# A helical minibinder against an actinomycete PPE domain protein

The target is a PPE domain-containing protein from Actinomycetes: MYSDPPAPKPLQPGEMPPVSASPDPFSPDGQATSWRFNPEYQKLVDLWQQAQPLLEGLTGSLDKAYQMARSRDVWDAPVAERYVQDMGEWRTRLGMYRQAVLTAISDQAADTPRWVPVSSSAPHAYS

The starting binder has 65 residues: DILKKIMRLFRRFKDDFKDFKDEFLEEFRKENGGDDKKFKKMKEVFEEAEDDLEKAIKLLEILER

In silico complex, binder last:
Amino acid sequence: MYSDPPAPKPLQPGEMPPVSASPDPFSPDGQATSWRFNPEYQKLVDLWQQAQPLLEGLTGSLDKAYQMARSRDVWDAPVAERYVQDMGEWRTRLGMYRQAVLTAISDQAADTPRWVPVSSSAPHAYS
Amino acid sequence: DILKKIMRLFRRFKDDFKDFKDEFLEEFRKENGGDDKKFKKMKEVFEEAEDDLEKAIKLLEILER
């Protein structure tokens, strides 16, 4: 199993906005601009923290079912071989989906700013 | 969107897994002659996997918005 993609980084105790958080040189009114941790980024942090244990639990549950289905002490019949093979394919597919879910969260986090201005006067949001 | 594609795959995975589980447990029960500890344990493990899969789908729905 390959290592997971990078997780979104949670807000740390005492963490400050980025280095450009001195009175914003790109905002003439930097003193009126304040920053907050981006709630959209926080959502990704929360989703990662929830997703990883659920996917691990699901992987474990499917693995248990697979190992029980393989056991000749549990099921020793010719028909079992087909179902064991199918279960193996489902285990593989789940692993691919797990990787895709974690990657999707990681990639979205990489495209999401961790900090946003609180006093935003954005005239319109298109999405 | 990649999240929408992943969600569709998981929903199909969930539906197909439910069908597989029902068929598997039916055959298992026929081969093992009824309510024994092995059948109950197997059923329990499969149902736990289904529940975890449903939880994963709900999590993806939050992510998709």

The site is a largely helical, hydrophobic surface. Binder helix 1 runs along the target's Ala104, Val101, Tyr97, Trp90 and Tyr83 to a loop carrying Val74 and Trp75. Helix 2 returns past the target's Met68, Ala65, Leu58, Leu54 and Leu47.

The structures and the changes in binding described here are all predictions, not measurements. Each step mutates the best binder so far, called the reference, and is compared with it.

## Helix 2 near the loop

Step 1 combines M42F and V45L. Binder Met42 lies against target Met68 and Ala69, and Val45 against target Lys64 and Ala65. The result is expected to be a stronger binder and becomes the reference. Both positions keep their partners, and Phe42 also reaches target Val74. Larger hydrophobic side chains probably fill this space better, though their contributions cannot be separated.

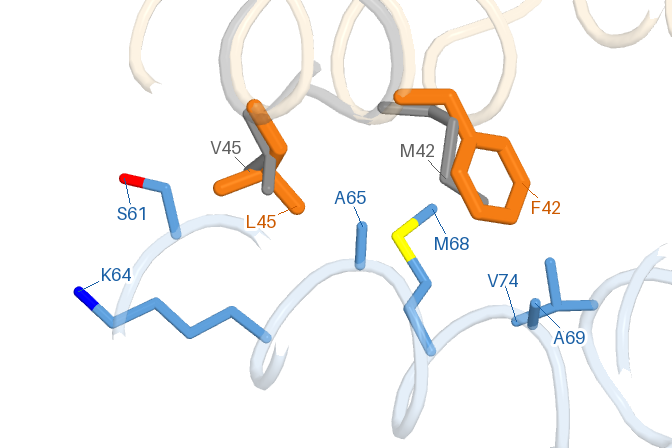
M42F and V45L beside target Lys64, Ala65, Met68, Ala69 and Val74, with old side chains gray, new ones orange and target residues blue. Throughout, dashed lines are the polar contacts of just the one model drawn; the text follows the consensus of the predictions, so the two can differ.

## The Trp90 and Leu54 patches

Step 2 makes D16E and A56M, where Asp16 touches target Trp90 and Ala56 touches target Leu54. This design is expected to be a much stronger binder, so both mutations are carried forward. Glu16 stays on Trp90 and adds a salt bridge to target Arg93, while Met56 extends to target Ala51. Longer reach could help at either position.

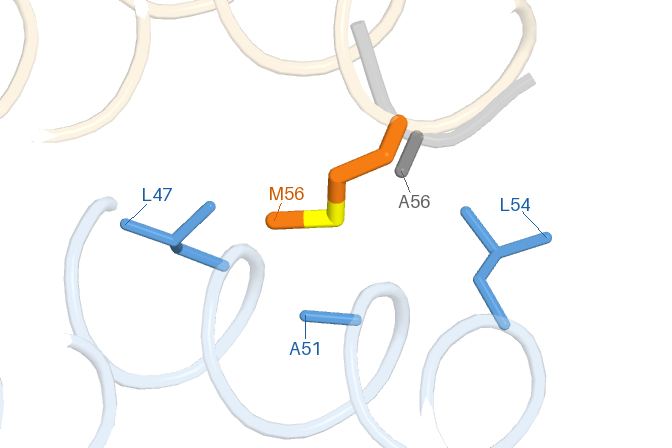
A56M with target Leu47, Ala51 and Leu54.

In step 3, E16Q alters the partner of target Trp90 and Arg93, and E48T replaces a glutamate hydrogen-bonded to target Ser61. Predicted binding is about the same, and the reference stays. Gln16 keeps Trp90 and hydrogen-bonds to Arg93, while Thr48 only grazes Ser61. Neither the charge at 16 nor the bond from 48 appears essential.

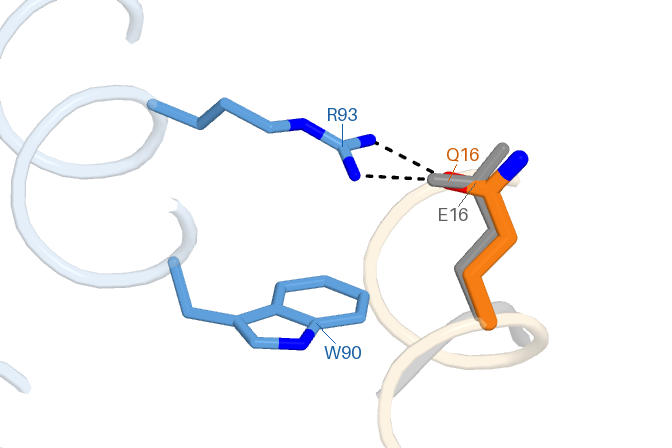
E16Q beside target Trp90 and Arg93.

## Between Ala65 and Tyr83

Step 4 pairs F24M with L45D. Phe24 nestles among target Ala69, Trp75, Tyr83 and Met87, and Leu45 covers target Lys64 and Ala65. A much weaker binder is expected, and the pair is dropped. Met24 loses Ala69 and Asp45 loses Lys64. Removing a well-enclosed ring and placing a carboxylate against a nonpolar surface are both plausible costs.

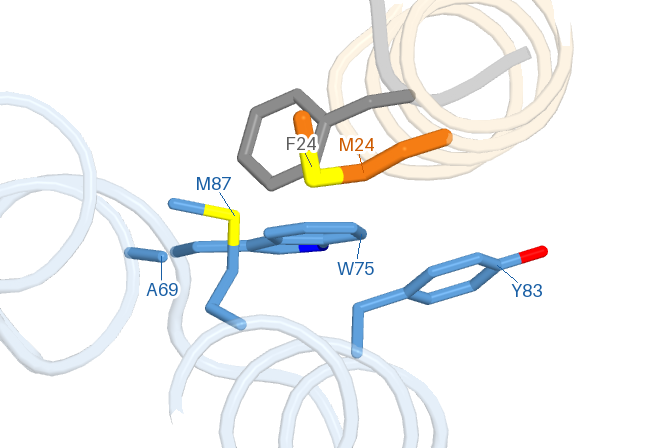
F24M among target Ala69, Trp75, Tyr83 and Met87.

## Around Leu58 and Ser61

Step 5, D52K, reverses the charge of an aspartate that touches target Leu58 and hydrogen-bonds to its backbone. Binding is expected to be essentially unchanged, so Asp52 stays. Lys52 lies along target Leu54, Gly57 and Leu58, where its aliphatic stem may compensate for the lost bond.

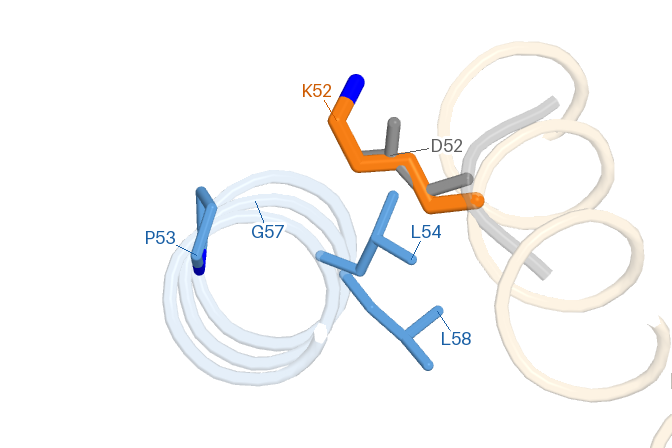
D52K with target Leu54, Gly57 and Leu58.

Step 6 is A49Q, at an alanine that scarcely reaches target Leu58 and Ser61. The prediction is again level with the reference, which stands. Gln49 contacts Leu58 and hydrogen-bonds to Ser61, but binder Glu48 loses its own bond to that serine, so one interaction may simply replace another.

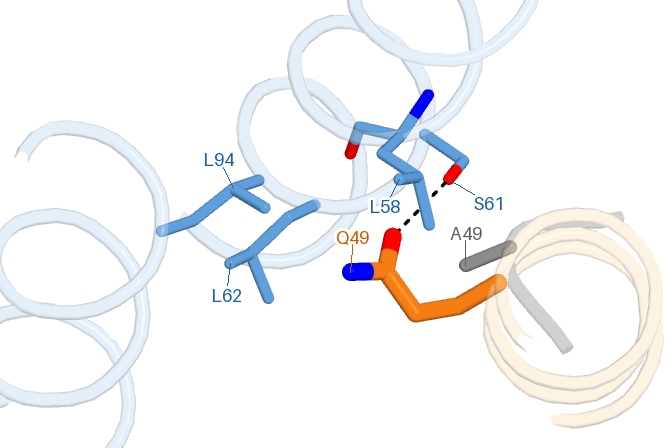
A49Q near target Leu58, Ser61 and Leu62.

## Helix 1 from Trp75 to Tyr97

Step 7 brings E23A and F28Y. Glu23 rests on target Tyr83, and Phe28 on target Val74 and Trp75. No real change in binding is expected, and neither is kept. Ala23 nearly loses Tyr83 and Tyr28 retains only Trp75, which suggests that the lost contacts are of modest value.

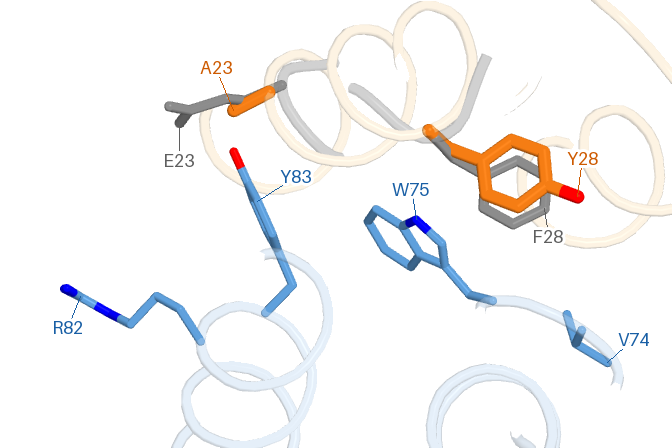
E23A and F28Y with target Val74, Trp75, Arg82 and Tyr83.

Step 8 combines F13M and L59S. Phe13 meets target Trp90, Arg93, Leu94 and Tyr97, while Leu59 meets target Leu47 and Gln50. The mutant is expected to be a weaker binder and is set aside. Met13 no longer touches Arg93, and Ser59 gives up its packing for a hydrogen bond to Gln50. Reduced hydrophobic contact at either position could be responsible.

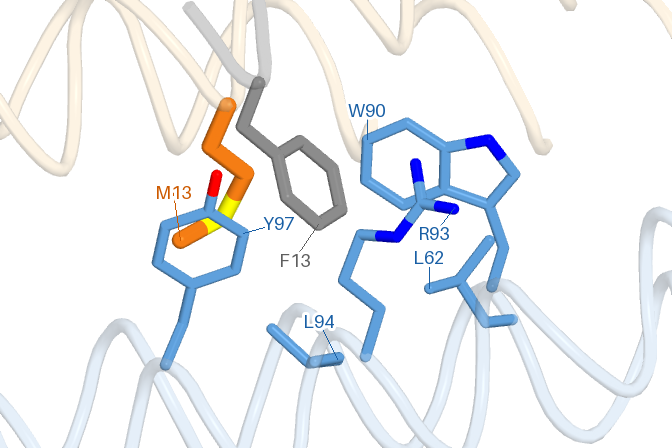
F13M among target Trp90, Arg93, Leu94 and Tyr97.

Step 9, E27Q, neutralizes a glutamate lying against target Trp75 and Tyr83. It is expected to bind about as well as the reference, which is retained. Gln27 keeps both contacts, so these rings seem indifferent to the negative charge.

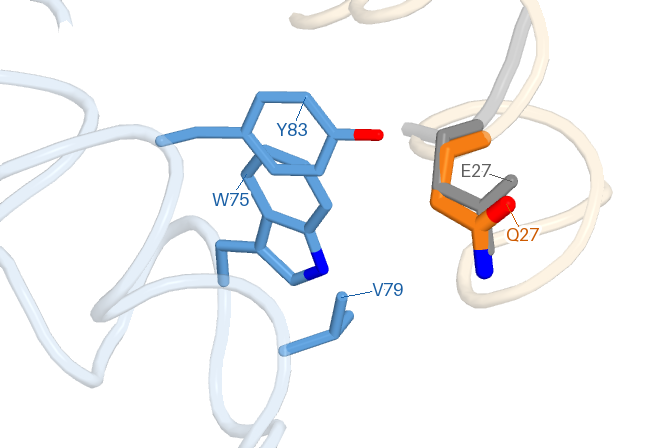
E27Q beside target Trp75, Val79 and Tyr83.

## Both sides of the loop

In step 10, E27R changes that same neighbor of target Trp75 and Tyr83, and F42Y modifies the ring set among target Ala65, Met68, Ala69 and Val74. The expectation is a weaker binder, so neither goes forward. Arg27 keeps both aromatic partners. Tyr42 hydrogen-bonds to the Ala69 backbone but loses Ala65 and Val74, and binder Phe24 also parts from Ala69. The hydroxyl may disturb a snug fit, although the arginine could contribute too.

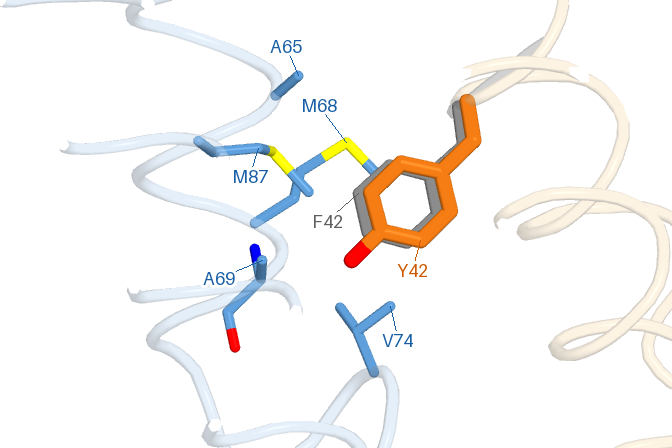
F42Y with target Ala65, Met68, Ala69 and Val74.

## The Leu47 end

Step 11 is L63K, at a leucine that touches target Leu47. This one is expected to be a stronger binder and becomes the reference. Lys63 still touches Leu47. On helix 1, Leu3 gains target Ala104, Ile6 gains target Ala100, and Phe10 exchanges target Leu55 and Val101 for Tyr97, while on helix 2 Leu60 leaves Leu47. The binder may settle a little differently, but the contacts offer no clear explanation.

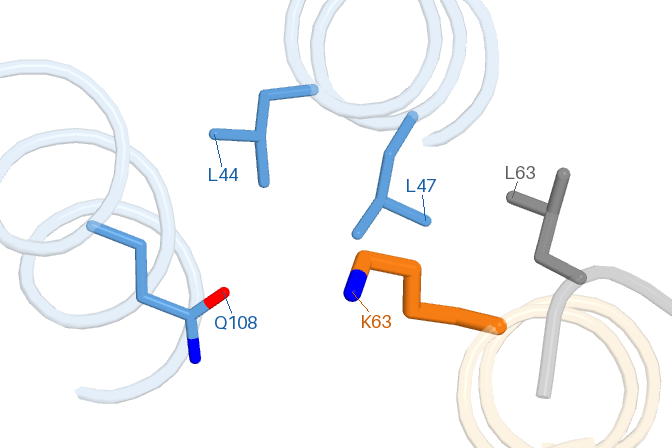
L63K near target Leu44, Leu47 and Gln108.

## The aromatic face under helix 1

Step 12 pairs F13I with E27W. Phe13 sits among target Trp90, Arg93, Leu94 and Tyr97, and Glu27 now touches target Val79 as well as Trp75 and Tyr83. Together they are expected to give a weaker binder, and both are discarded. Ile13 keeps only Trp90 and Tyr97, Trp27 trades Val79 for target Ala80, and binder Phe20 loses Tyr83. A poorly fitting branched side chain or a bulky indole might be the cause.

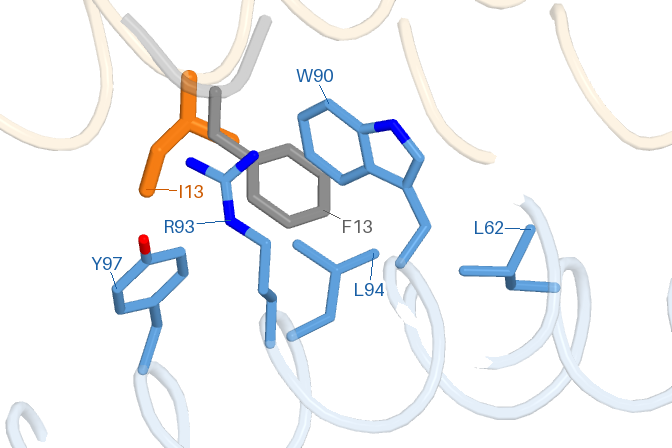
F13I with target Trp90, Arg93, Leu94 and Tyr97.

Step 13, F10Y, adds a hydroxyl to the ring resting on target Tyr97. Predicted binding holds steady, and Phe10 remains. Tyr10 makes the same contact, so the hydroxyl apparently finds room without adding anything useful.

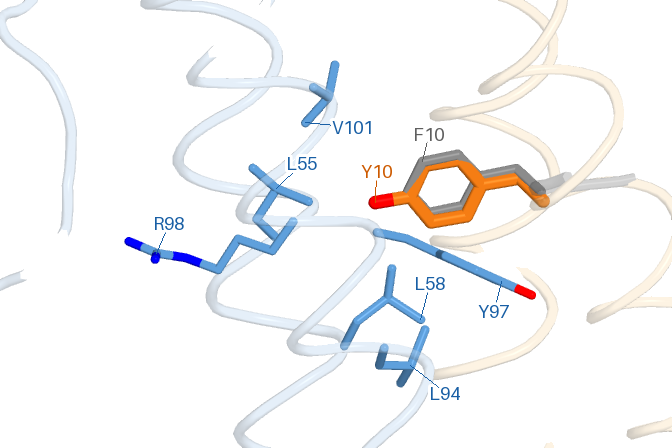
F10Y near target Leu55, Tyr97 and Val101.

Step 14 makes F13A and F46L, removing one ring from target Trp90, Arg93, Leu94 and Tyr97 and another from target Ala65 and Met87. The design is expected to be a comparable binder, and the reference stands. Ala13 keeps Trp90 and Tyr97, and Leu46 keeps Met87. Binder Leu53 now reaches Leu94 and Phe10 regains target Val101, so repacking may compensate. With alanine tolerated here, lost bulk at 13 is not a sufficient explanation for steps 8 and 12.

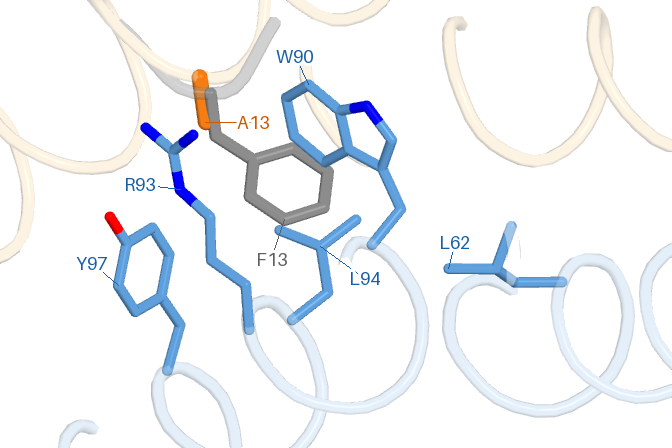
F13A with target Trp90, Arg93, Leu94 and Tyr97.

Step 15 combines F20W and E23R. Phe20 spans target Tyr83, Asp86, Met87 and Trp90, while Glu23 now salt-bridges to target Arg82 and hydrogen-bonds to Tyr83. Little difference in binding is expected, and neither is adopted. Trp20 keeps the ring's partners and adds a hydrogen bond to Asp86, whereas Arg23 loses both polar links. Gain and loss may cancel, or both may be small.

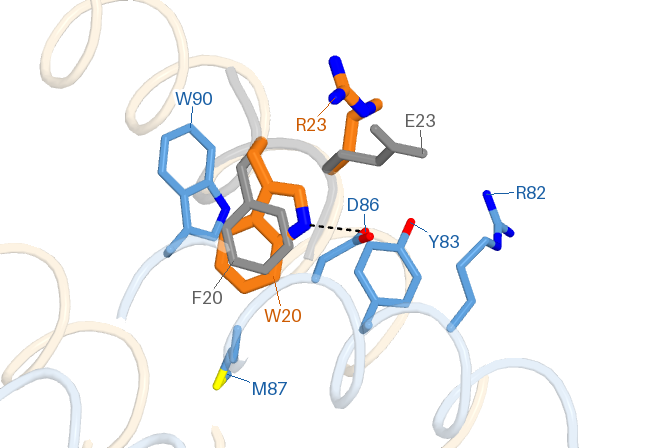
F20W and E23R with target Arg82, Tyr83, Asp86, Met87 and Trp90.

## The ends of helix 2

Step 16 makes K38F and K63P. Lys38 touches target Val74 and hydrogen-bonds to the backbone of target Asp73, and Lys63 touches target Leu47. Expected binding stays about level, leaving the reference in place. Phe38 exchanges the bond for packing against target Met68, and Pro63 has no persistent target contact. Unless Phe38 masks a loss, direct contact from position 63 seems to matter little.

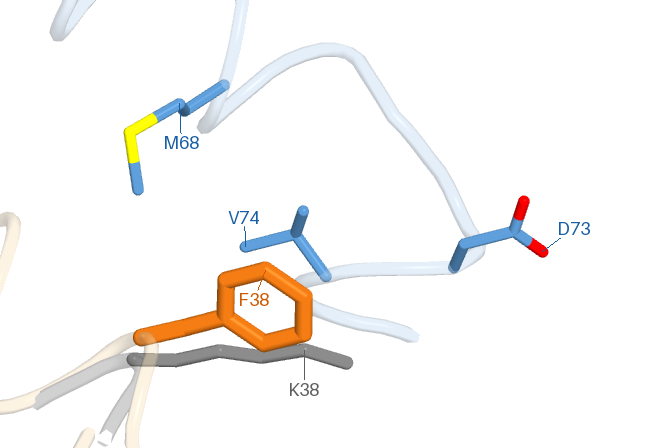
K38F beside target Met68, Asp73 and Val74.

## Arg93 and the loop's edge

Step 17 pairs F13K with E31W. Phe13 contacts target Trp90, Arg93, Leu94 and Tyr97, and Glu31 contacts target Trp75 and Val79. The outcome is expected to be a much weaker binder, and the pair is rejected. Lys13 packs only against Tyr97 and puts its positive charge close to Arg93, which loses its salt bridge with binder Glu16. Trp31 swaps Trp75 for target Ala77. Repulsion is a likely cause, though the tryptophan's share is unknown.

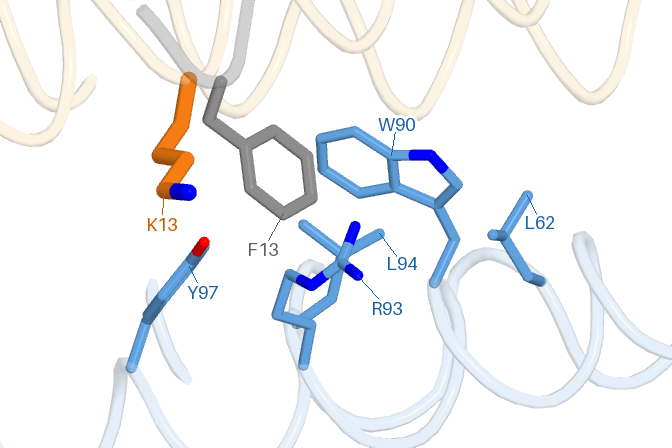
F13K with target Trp90, Arg93, Leu94 and Tyr97.

## The assembled interface

The best design is the reference from step 11, carrying D16E, M42F, V45L, A56M and L63K: DILKKIMRLFRRFKDEFKDFKDEFLEEFRKENGGDDKKFKKFKELFEEAEDDLEKMIKLLEIKER

It is expected to be a much stronger binder than the starting design, and its interface is predicted with confidence.

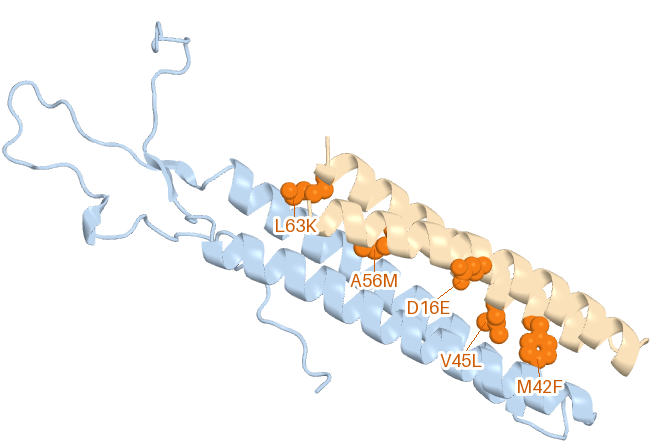
The final complex, with the target pale blue, the binder pale orange and side chains that differ from the start as orange spheres.

## What this target wants

The predictions favor broad hydrophobic coverage from both helices. On helix 1, Phe13, Phe17, Phe20 and Phe24 follow the target's surface from Tyr97 through Trp90 to Tyr83 and Trp75. On helix 2, they favor Phe42 and Leu45 around target Ala65 and Met68, with Met56 and Leu59 covering the stretch from target Leu47 to Leu55. Much of this evidence comes from paired mutations, so individual credit is uncertain.

Near target Arg93, glutamate or glutamine suits binder position 16, and position 13 can be phenylalanine or, alongside Leu46, alanine. Lysine is preferred to leucine at 63, for unclear reasons. Binder positions 23, 48, 49 and 52 are permissive, and extra hydrogen bonds to the target bring no evident predicted gain by themselves.

The predictions argue most against positive charge at binder position 13 and against aspartate at 45 combined with loss of the ring at 24. They also suggest caution with tyrosine at 42, serine at 59, methionine or isoleucine at 13, and bulky replacements at 27 or 31, each of which appears only in a pair expected to weaken binding.